The target, a ubiquitin-like protease family profile domain-containing protein from Valvatida (possibly one domain of it), had the sequence: MDSEQVQYALLHDKYSRRYFEGVYPVNGLPQERVPWPSAFVITARSVPSFGMNHWVAVYITPYGEGEVFDSLGKPPKHPMLQEFLRNNTIRTVYNRLRIQGDYSEVCGHHVLFFLLQRCRGFHPEYIVRNFCPDRKLNDAFVECFARPLLIPPVNSPLL

The starting design, a 65-residue minibinder, had the sequence: MDFFERLLEELLGADNPEDIIDAFEEAIEELKKAIKSSKKPTSKEVKKLKKMLKQLKDFYYDYFQ

Structure prediction before any mutation:
């Protein structure tokens, strides 16, 4: 799964397209103030994961609370992500529960699922807690969930 | 064989919402049969699979309108 596929799915959903601002590398996050509410997919190179990018989601509520979702349950530590959050939110929260399995490359699928649910109004804690303790099943679920949404970008000149 | 491993194999081969839903329904029915001899009518795993299935159905119904 790549950034174009994730962008396609989020823009074709009537709820997430209202708030979705784009897929951004962490070093290319917007410098201008972003709207509230808004949604972001953020990619950072995970070293030494041999070219695998780590993906996180950010949803900013109408009240300016930044919600950082990381399927690995890690806090947002990248300095440029921290600066973005500081500039565009009044405070941030993040999930502490890891739901992704070991050695899986499905963080983008998890991020897509989270934003599709969050933009429908489901609370972030509810979305995360509905996953199974079996992390292999969680990975299979988000991968299969996303598959019908990831139409190849054939004849998409803007992508 | 492990029910989750069988479900994983079917999901990896499914390309459309109907096949994905069928794979979950089939796995839930298999798990229910395996649990019939258990002390509880519904295990935590069956409850989670049912919740995941509901999330899938609700989302696909809305998204593909």
């Amino acid at each position: 799964m790549d950034s174009e596929q994730v962008q396609y799915a989020l823009l074709h959903d009537k709820y997430s397209r209202r708030y979705f601002e784009g897929v951004y590398p962490v070093n290319g996050l917007p410098q201008e103030r972003v709207p509230w509410p808004s949604a972001f997919v953020i990619t950072a190179r995970s070293v030494p994961s041999f070219g695998m990018n780590h993906w996180v989601a950010v949803y900013i509520t109408p009240y300016g609370e930044g919600e950082v979702f990381d399927s690995l349950g890690k806090p947002p530590k990248h300095p440029m992500l921290q600066e973005f959050l500081r500039n565009n939110t009044i405070r941030t929260v993040y999930n502490r529960l890891r739901i992704q399995g070991d050695y899986s490359e499905v963080c983008g699928h998890h991020v897509l699922f989270f934003l599709l649910q969050r933009c429908r109004g489901f609370h972030p804690e509810y979305i995360v807690r509905n996953f199974c303790p079996d992390r292999k099943l969680n990975d299979a679920f988000v991968e299969c969930f996303a598959r019908p949404l990831l139409i190849p970008p054939v004849n998409s000149p803007l992508l | 064989m492990d029910f989750f491993e069988r479900l994983l194999e079917e999901l990896l081969g499914a390309d459309n919402p109907e096949d994905i839903i069928d794979a979950f329904e089939e796995a839930i029915e298999e798990l229910k049969k395996a649990i019939k001899s258990s002390k509880k009518p519904t295990s935590k795993e069956v409850k989670k699979l049912k919740k995941m299935l509901k999330q899938l159905k609700d989302f696909y119904y809305d998204y593909f309108q």

The site was largely helical. Target residues L137, F141, C144, F145, P148 and L149 formed a hydrophobic surface, accompanied by the charged D13, K14, R120 and R147 and a loop from F131 to D134. All three binder helices met this site, the third most extensively. All structures and binding changes were computed predictions, with none measured in the laboratory.

## Variant 1: I20L+K48D

Binder I20, in helix 2, lay against target C144 and P148, while K48, in helix 3, touched target C132 and hydrogen-bonded to the R129 backbone. Introduced into the binder, I20L+K48D left predicted affinity essentially conserved. L20 kept only C144 and D48 only C132, suggesting that the lost contacts contributed little here.

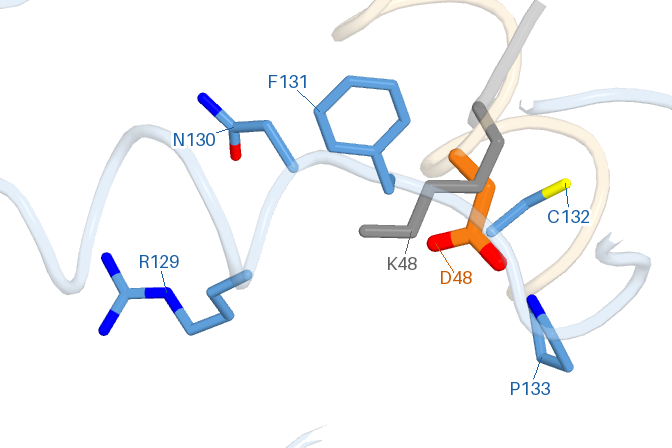
K48D is shown with target R129 to P133, with the old side chain gray, the new one orange and target residues blue. Here and below, any dashes link polar atoms that lie close in one sampled model; the discussion ignores those that don't recur across predictions.

## Variant 2: I20L+M52L

I20L was next paired with a swap at binder M52, which rested on target F141 from helix 3. In silico, affinity was on par with the running best, still the starting design. L52 reached target N130 and F131 as well as F141, whereas L20 only grazed C144, so gains and losses may have cancelled.

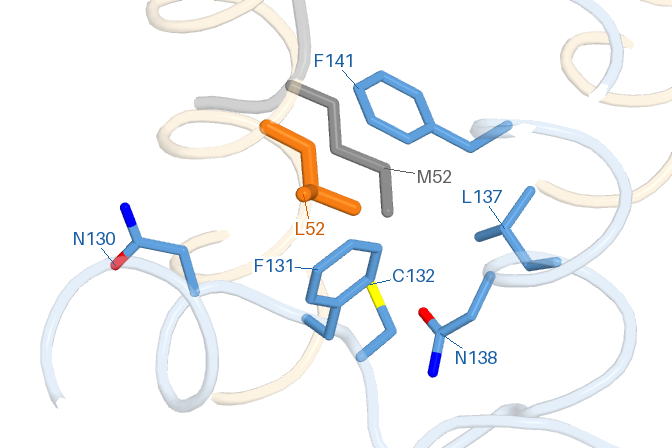
M52L is shown with target N130, F131 and F141.

## Variant 3: E45N+K48H

In helix 3, binder E45 had no stable partner, and K48 met target R129 and C132. The E45N+K48H variant was predicted to bind better and became the running best. N45 hydrogen-bonded to the target D134 backbone and touched L137. H48 lay along target N130 to P133, bonding to the backbone of R129, N130 and F131. Both polar side chains plausibly suited the exposed backbone around this loop, although their contributions were not separated.

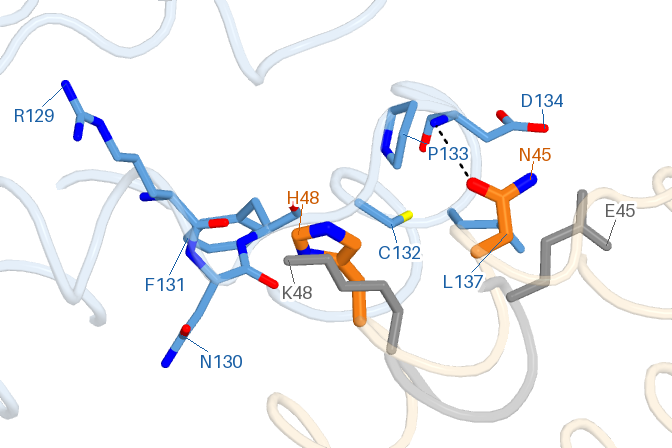
E45N+K48H is shown with target R129 to D134 and L137.

## Variant 4: F59M+D62E

Further along helix 3, binder F59 sat among target L116, R120, F145 and L149, and D62 formed salt bridges with target K14 and R120, close to the like-charged D13. In the model, F59M+D62E looked like a large step backward. The binder could not be placed reliably, so new contacts were unknown. Losing the aromatic ring or lengthening the acid may have disturbed the fit.

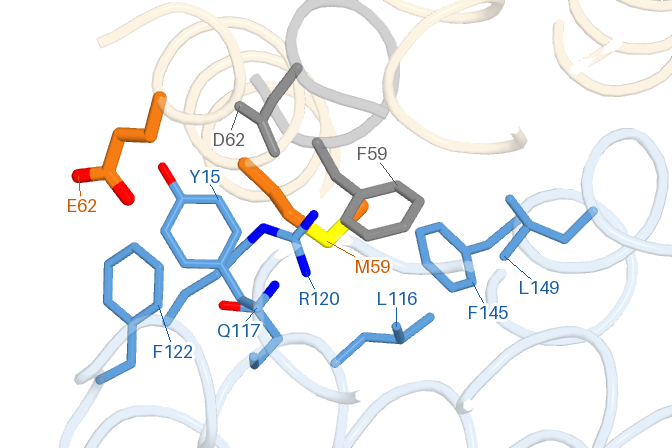
F59M+D62E is shown with target L116, R120, F145 and L149.

## Variant 5: L8R+F59W

Binder L8, in helix 1, touched target K136 and A140, and F59 occupied the pocket beside target F145. With L8R+F59W, affinity was expected to fall sharply. No dependable binding geometry emerged. Arginine may have been repelled by K136, or tryptophan may have been too bulky for the pocket.

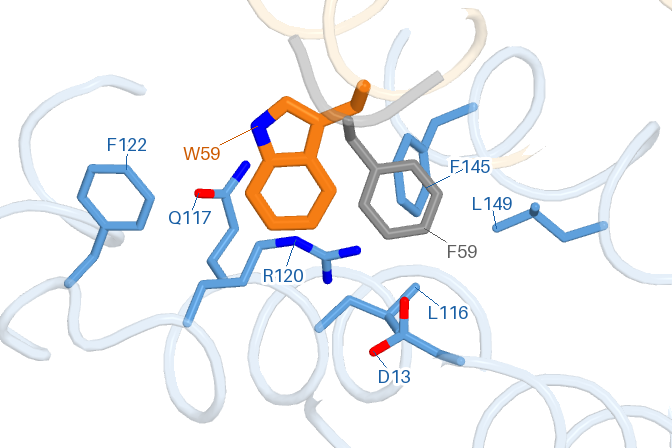
F59W is shown with target L116, R120, F145 and L149.

## Variant 6: L53V

Binder L53, in helix 3, only brushed target F141. Once introduced, L53V gave a roughly unchanged predicted affinity and was not retained. V53 remained peripheral, but the binder shifted: its E26 gained a salt bridge to target R147 while its L12 and A14 lost backbone hydrogen bonds to that residue, perhaps an even exchange.

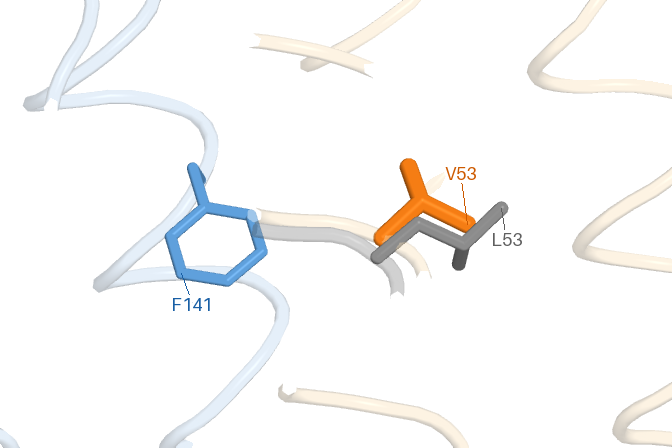
L53V is shown with target F141.

## Variant 7: D15A+L56R

Binder loop residue D15 skimmed target R147 and P148, while L56, in helix 3, pressed against target F141 and F145. In silico, the affinity of D15A+L56R declined steeply relative to the running best. The complex was too uncertain to interpret. Placing a charge against two phenylalanines was the likelier cause, though D15A could not be excluded.

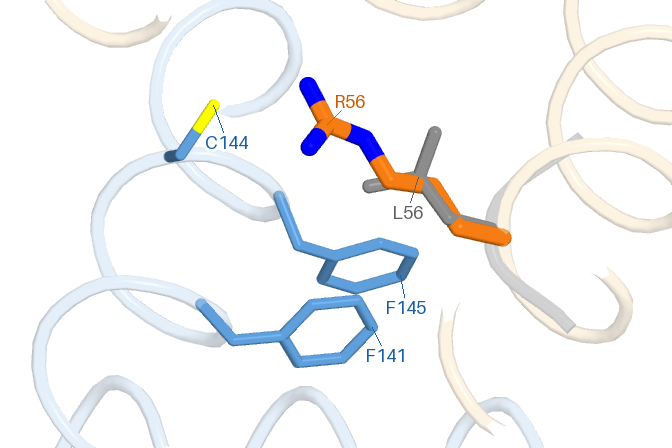
L56R is shown with target F141, C144 and F145.

## Variant 8: G13D

G13, in the binder loop, made marginal contact with target R147. The G13D variant brought no clear predicted gain or loss and was set aside. The aspartate stayed at the fringe of R147 without forming a salt bridge, which probably explains why the complementary charge added nothing.

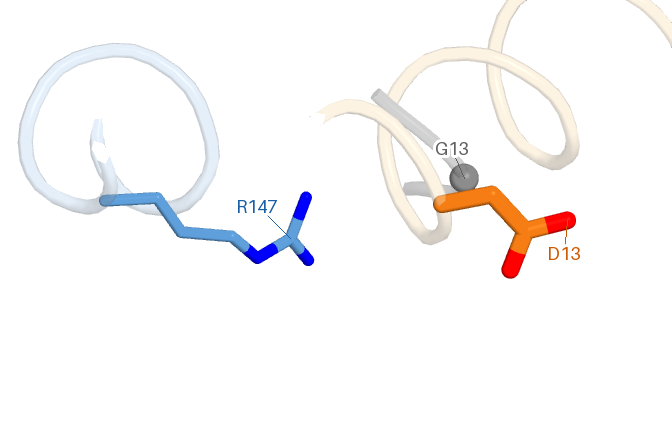
G13D is shown with target R147.

## Variant 9: L7W

Binder L7, in helix 1, leaned on target L137. As modelled, L7W looked neutral, and it was not kept. W7 held the same partner while binder F4 lost it, so the larger ring may merely have redistributed the packing.

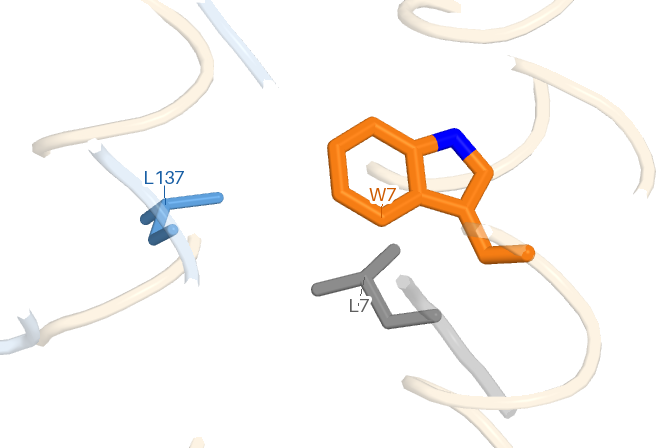
L7W is shown with target L137.

## Variant 10: L12F

Binder loop residue L12 made a backbone hydrogen bond to target R147. With L12F, affinity was expected to stay about level, and the running best stood. F12 lost the bond and scarcely reached R147, suggesting that this bond was dispensable.

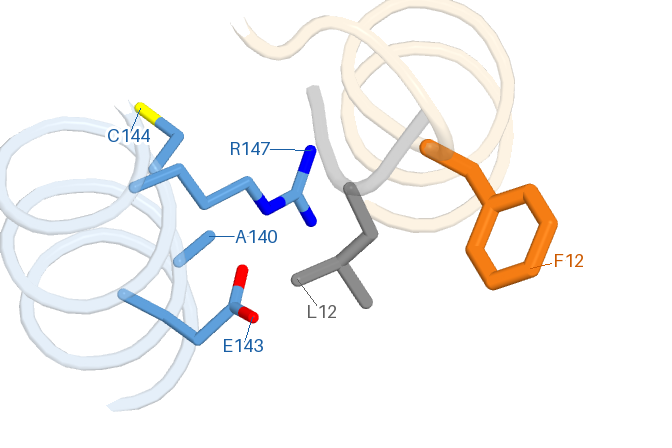
L12F is shown with target A140, E143, C144 and R147.

## Variant 11: M52T

In the running best, binder M52 contacted target F131 and F141. Introduced alone, M52T compromised predicted affinity. T52 retained only F141, and binder H48 lost target P133. Threonine was probably too short and polar to span the two aromatic rings.

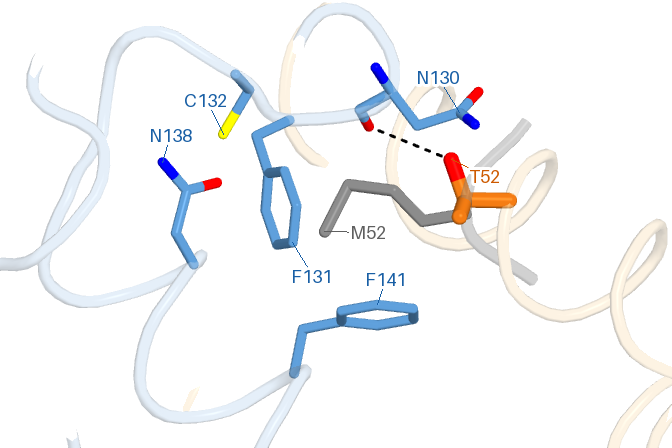
M52T is shown with target F131 and F141.

## Variant 12: L12A+M52L

These swaps replaced binder L12, backbone-bonded to target R147, and M52, lying against target F131 and F141. The L12A+M52L variant was predicted to bind better and was carried forward. A12 hardly met R147, L52 added target N130, and binder F24 gained target C144. Branched leucine may have fitted this surface more closely, but it had brought no gain alongside I20L in the starting design, so neither swap could be credited alone.

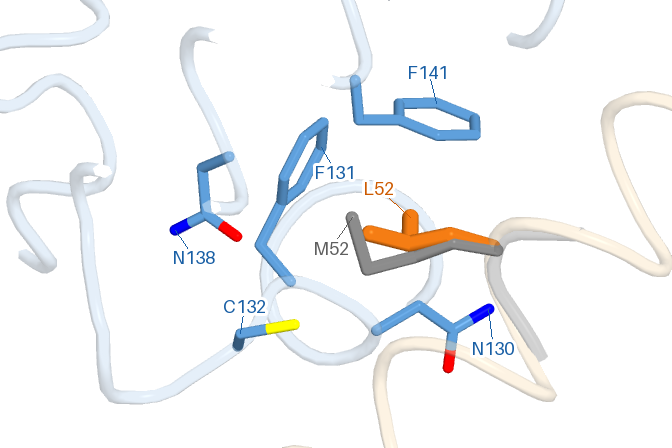
M52L is shown with target N130, F131 and F141.

## Variant 13: A14I

Binder loop residue A14 hydrogen-bonded through its backbone to target R147. In the prediction, A14I looked like a large improvement, and it became the running best. I14 kept that bond, and binder F4 lost target L137. The contacts did not explain the gain.

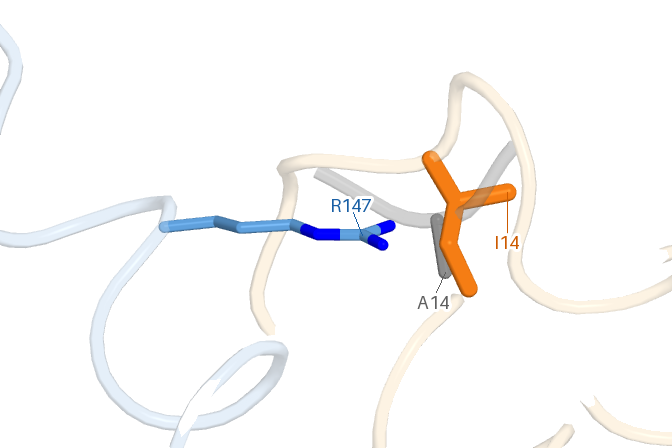
A14I is shown with target R147.

## Variant 14: G13E+Q55I

Binder G13 grazed target R147, while Q55, in helix 3, now lay against target F113 and Q117 and hydrogen-bonded to Q117 and N130. With G13E+Q55I, affinity was expected to decrease greatly. E13 remained marginal, and I55 touched the same three partners without hydrogen bonds. Since an acid at binder position 13 had been tolerated earlier, loss of the glutamine amide was the more plausible cause.

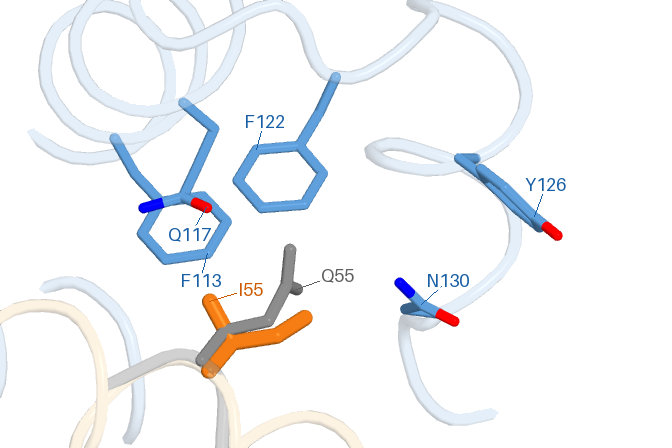
Q55I is shown with target F113, Q117 and N130.

## Variant 15: K51R

Binder K51, in helix 3, rested against target N130. Introducing K51R conserved predicted affinity, and the swap was not adopted. Arginine made the same contact, so the two long, basic side chains appeared interchangeable.

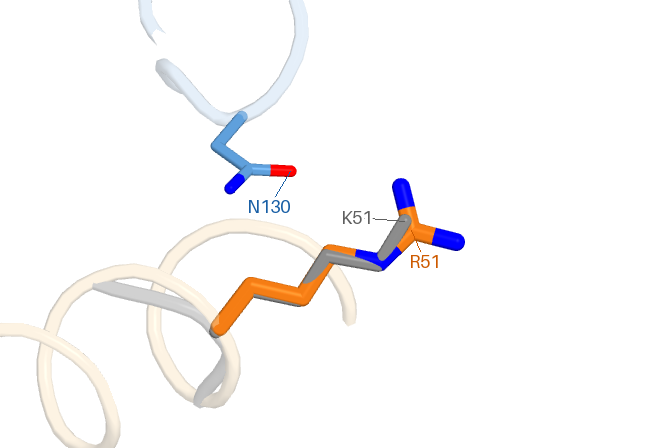
K51R is shown with target N130.

## Variant 16: E5I+Q55I

Binder E5, in helix 1, had no persistent contact, whereas Q55 bridged target Q117 and N130. In silico, the affinity of E5I+Q55I fell far below that of the running best. I5 reached target K136 and binder L8 gained target A140, but this packing apparently could not offset the hydrogen bonds again lost at position 55.

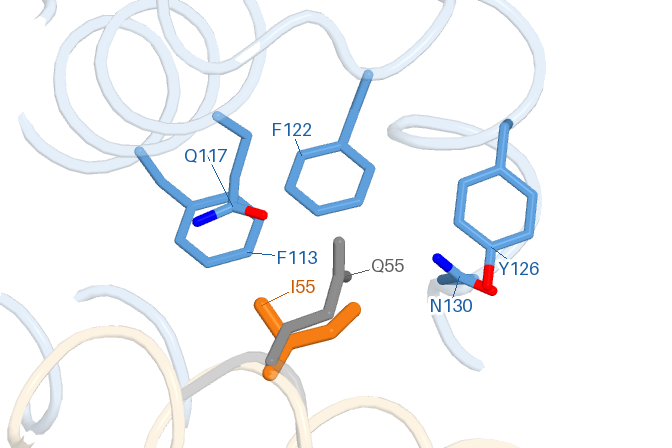
Q55I is shown with target F113, Q117, Y126 and N130.

## Variant 17: A23G+Q55I

Binder A23, in helix 2, lacked a regular partner and was swapped together with the hydrogen-bonding Q55. The A23G+Q55I variant was predicted to bind far worse and was dropped. The binder shifted, I55 lost target Q117 entirely, and binder L11 lost target C144 and R147. Glycine may have loosened the helix, but the recurring decline pointed to Q55I, although that swap was never tested alone.

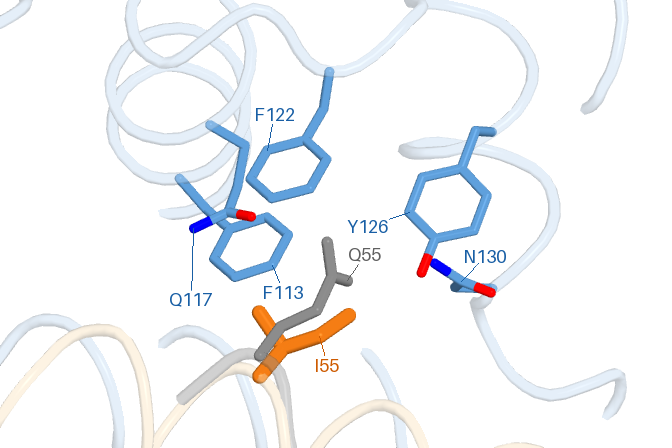
Q55I is shown with target F113, Q117, F122 and N130.

## Final design and interface preferences

The best design was variant 13, carrying L12A+A14I+E45N+K48H+M52L. It was predicted to bind far better than the starting design, with a confidently modelled interface.

Its sequence was: MDFFERLLEELAGIDNPEDIIDAFEEAIEELKKAIKSSKKPTSKNVKHLKKLLKQLKDFYYDYFQ

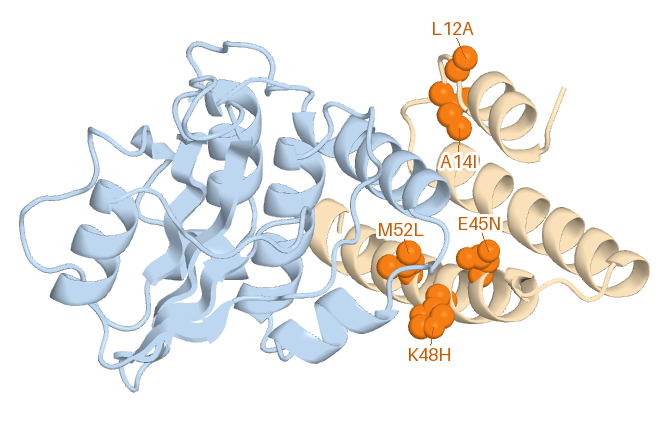
The final complex is shown with the target pale blue, the binder pale orange and side chains differing from the start as orange spheres.

The predictions favored a hydrophobic binder face, with I20, F24, L52, L56, F59 and Y60 covering the target surface from F141 to L149. Around it, they favored polar side chains: N45 and H48 for the target backbone from R129 to D134, and Q55 for target Q117 and N130. Binder D62 paired with target K14 and R120, while target R147 was held by the backbone of binder L11 and I14. Isoleucine was strongly preferred to alanine at position 14, for reasons that remained unclear.

Binder positions 7, 13, 51 and 53 tolerated the single swaps tried, without benefit. The predictions argued against a short polar residue at 52 and, on the evidence of paired swaps only, against removing the amide at 55, placing a charge at 56 or replacing the phenylalanine at 59.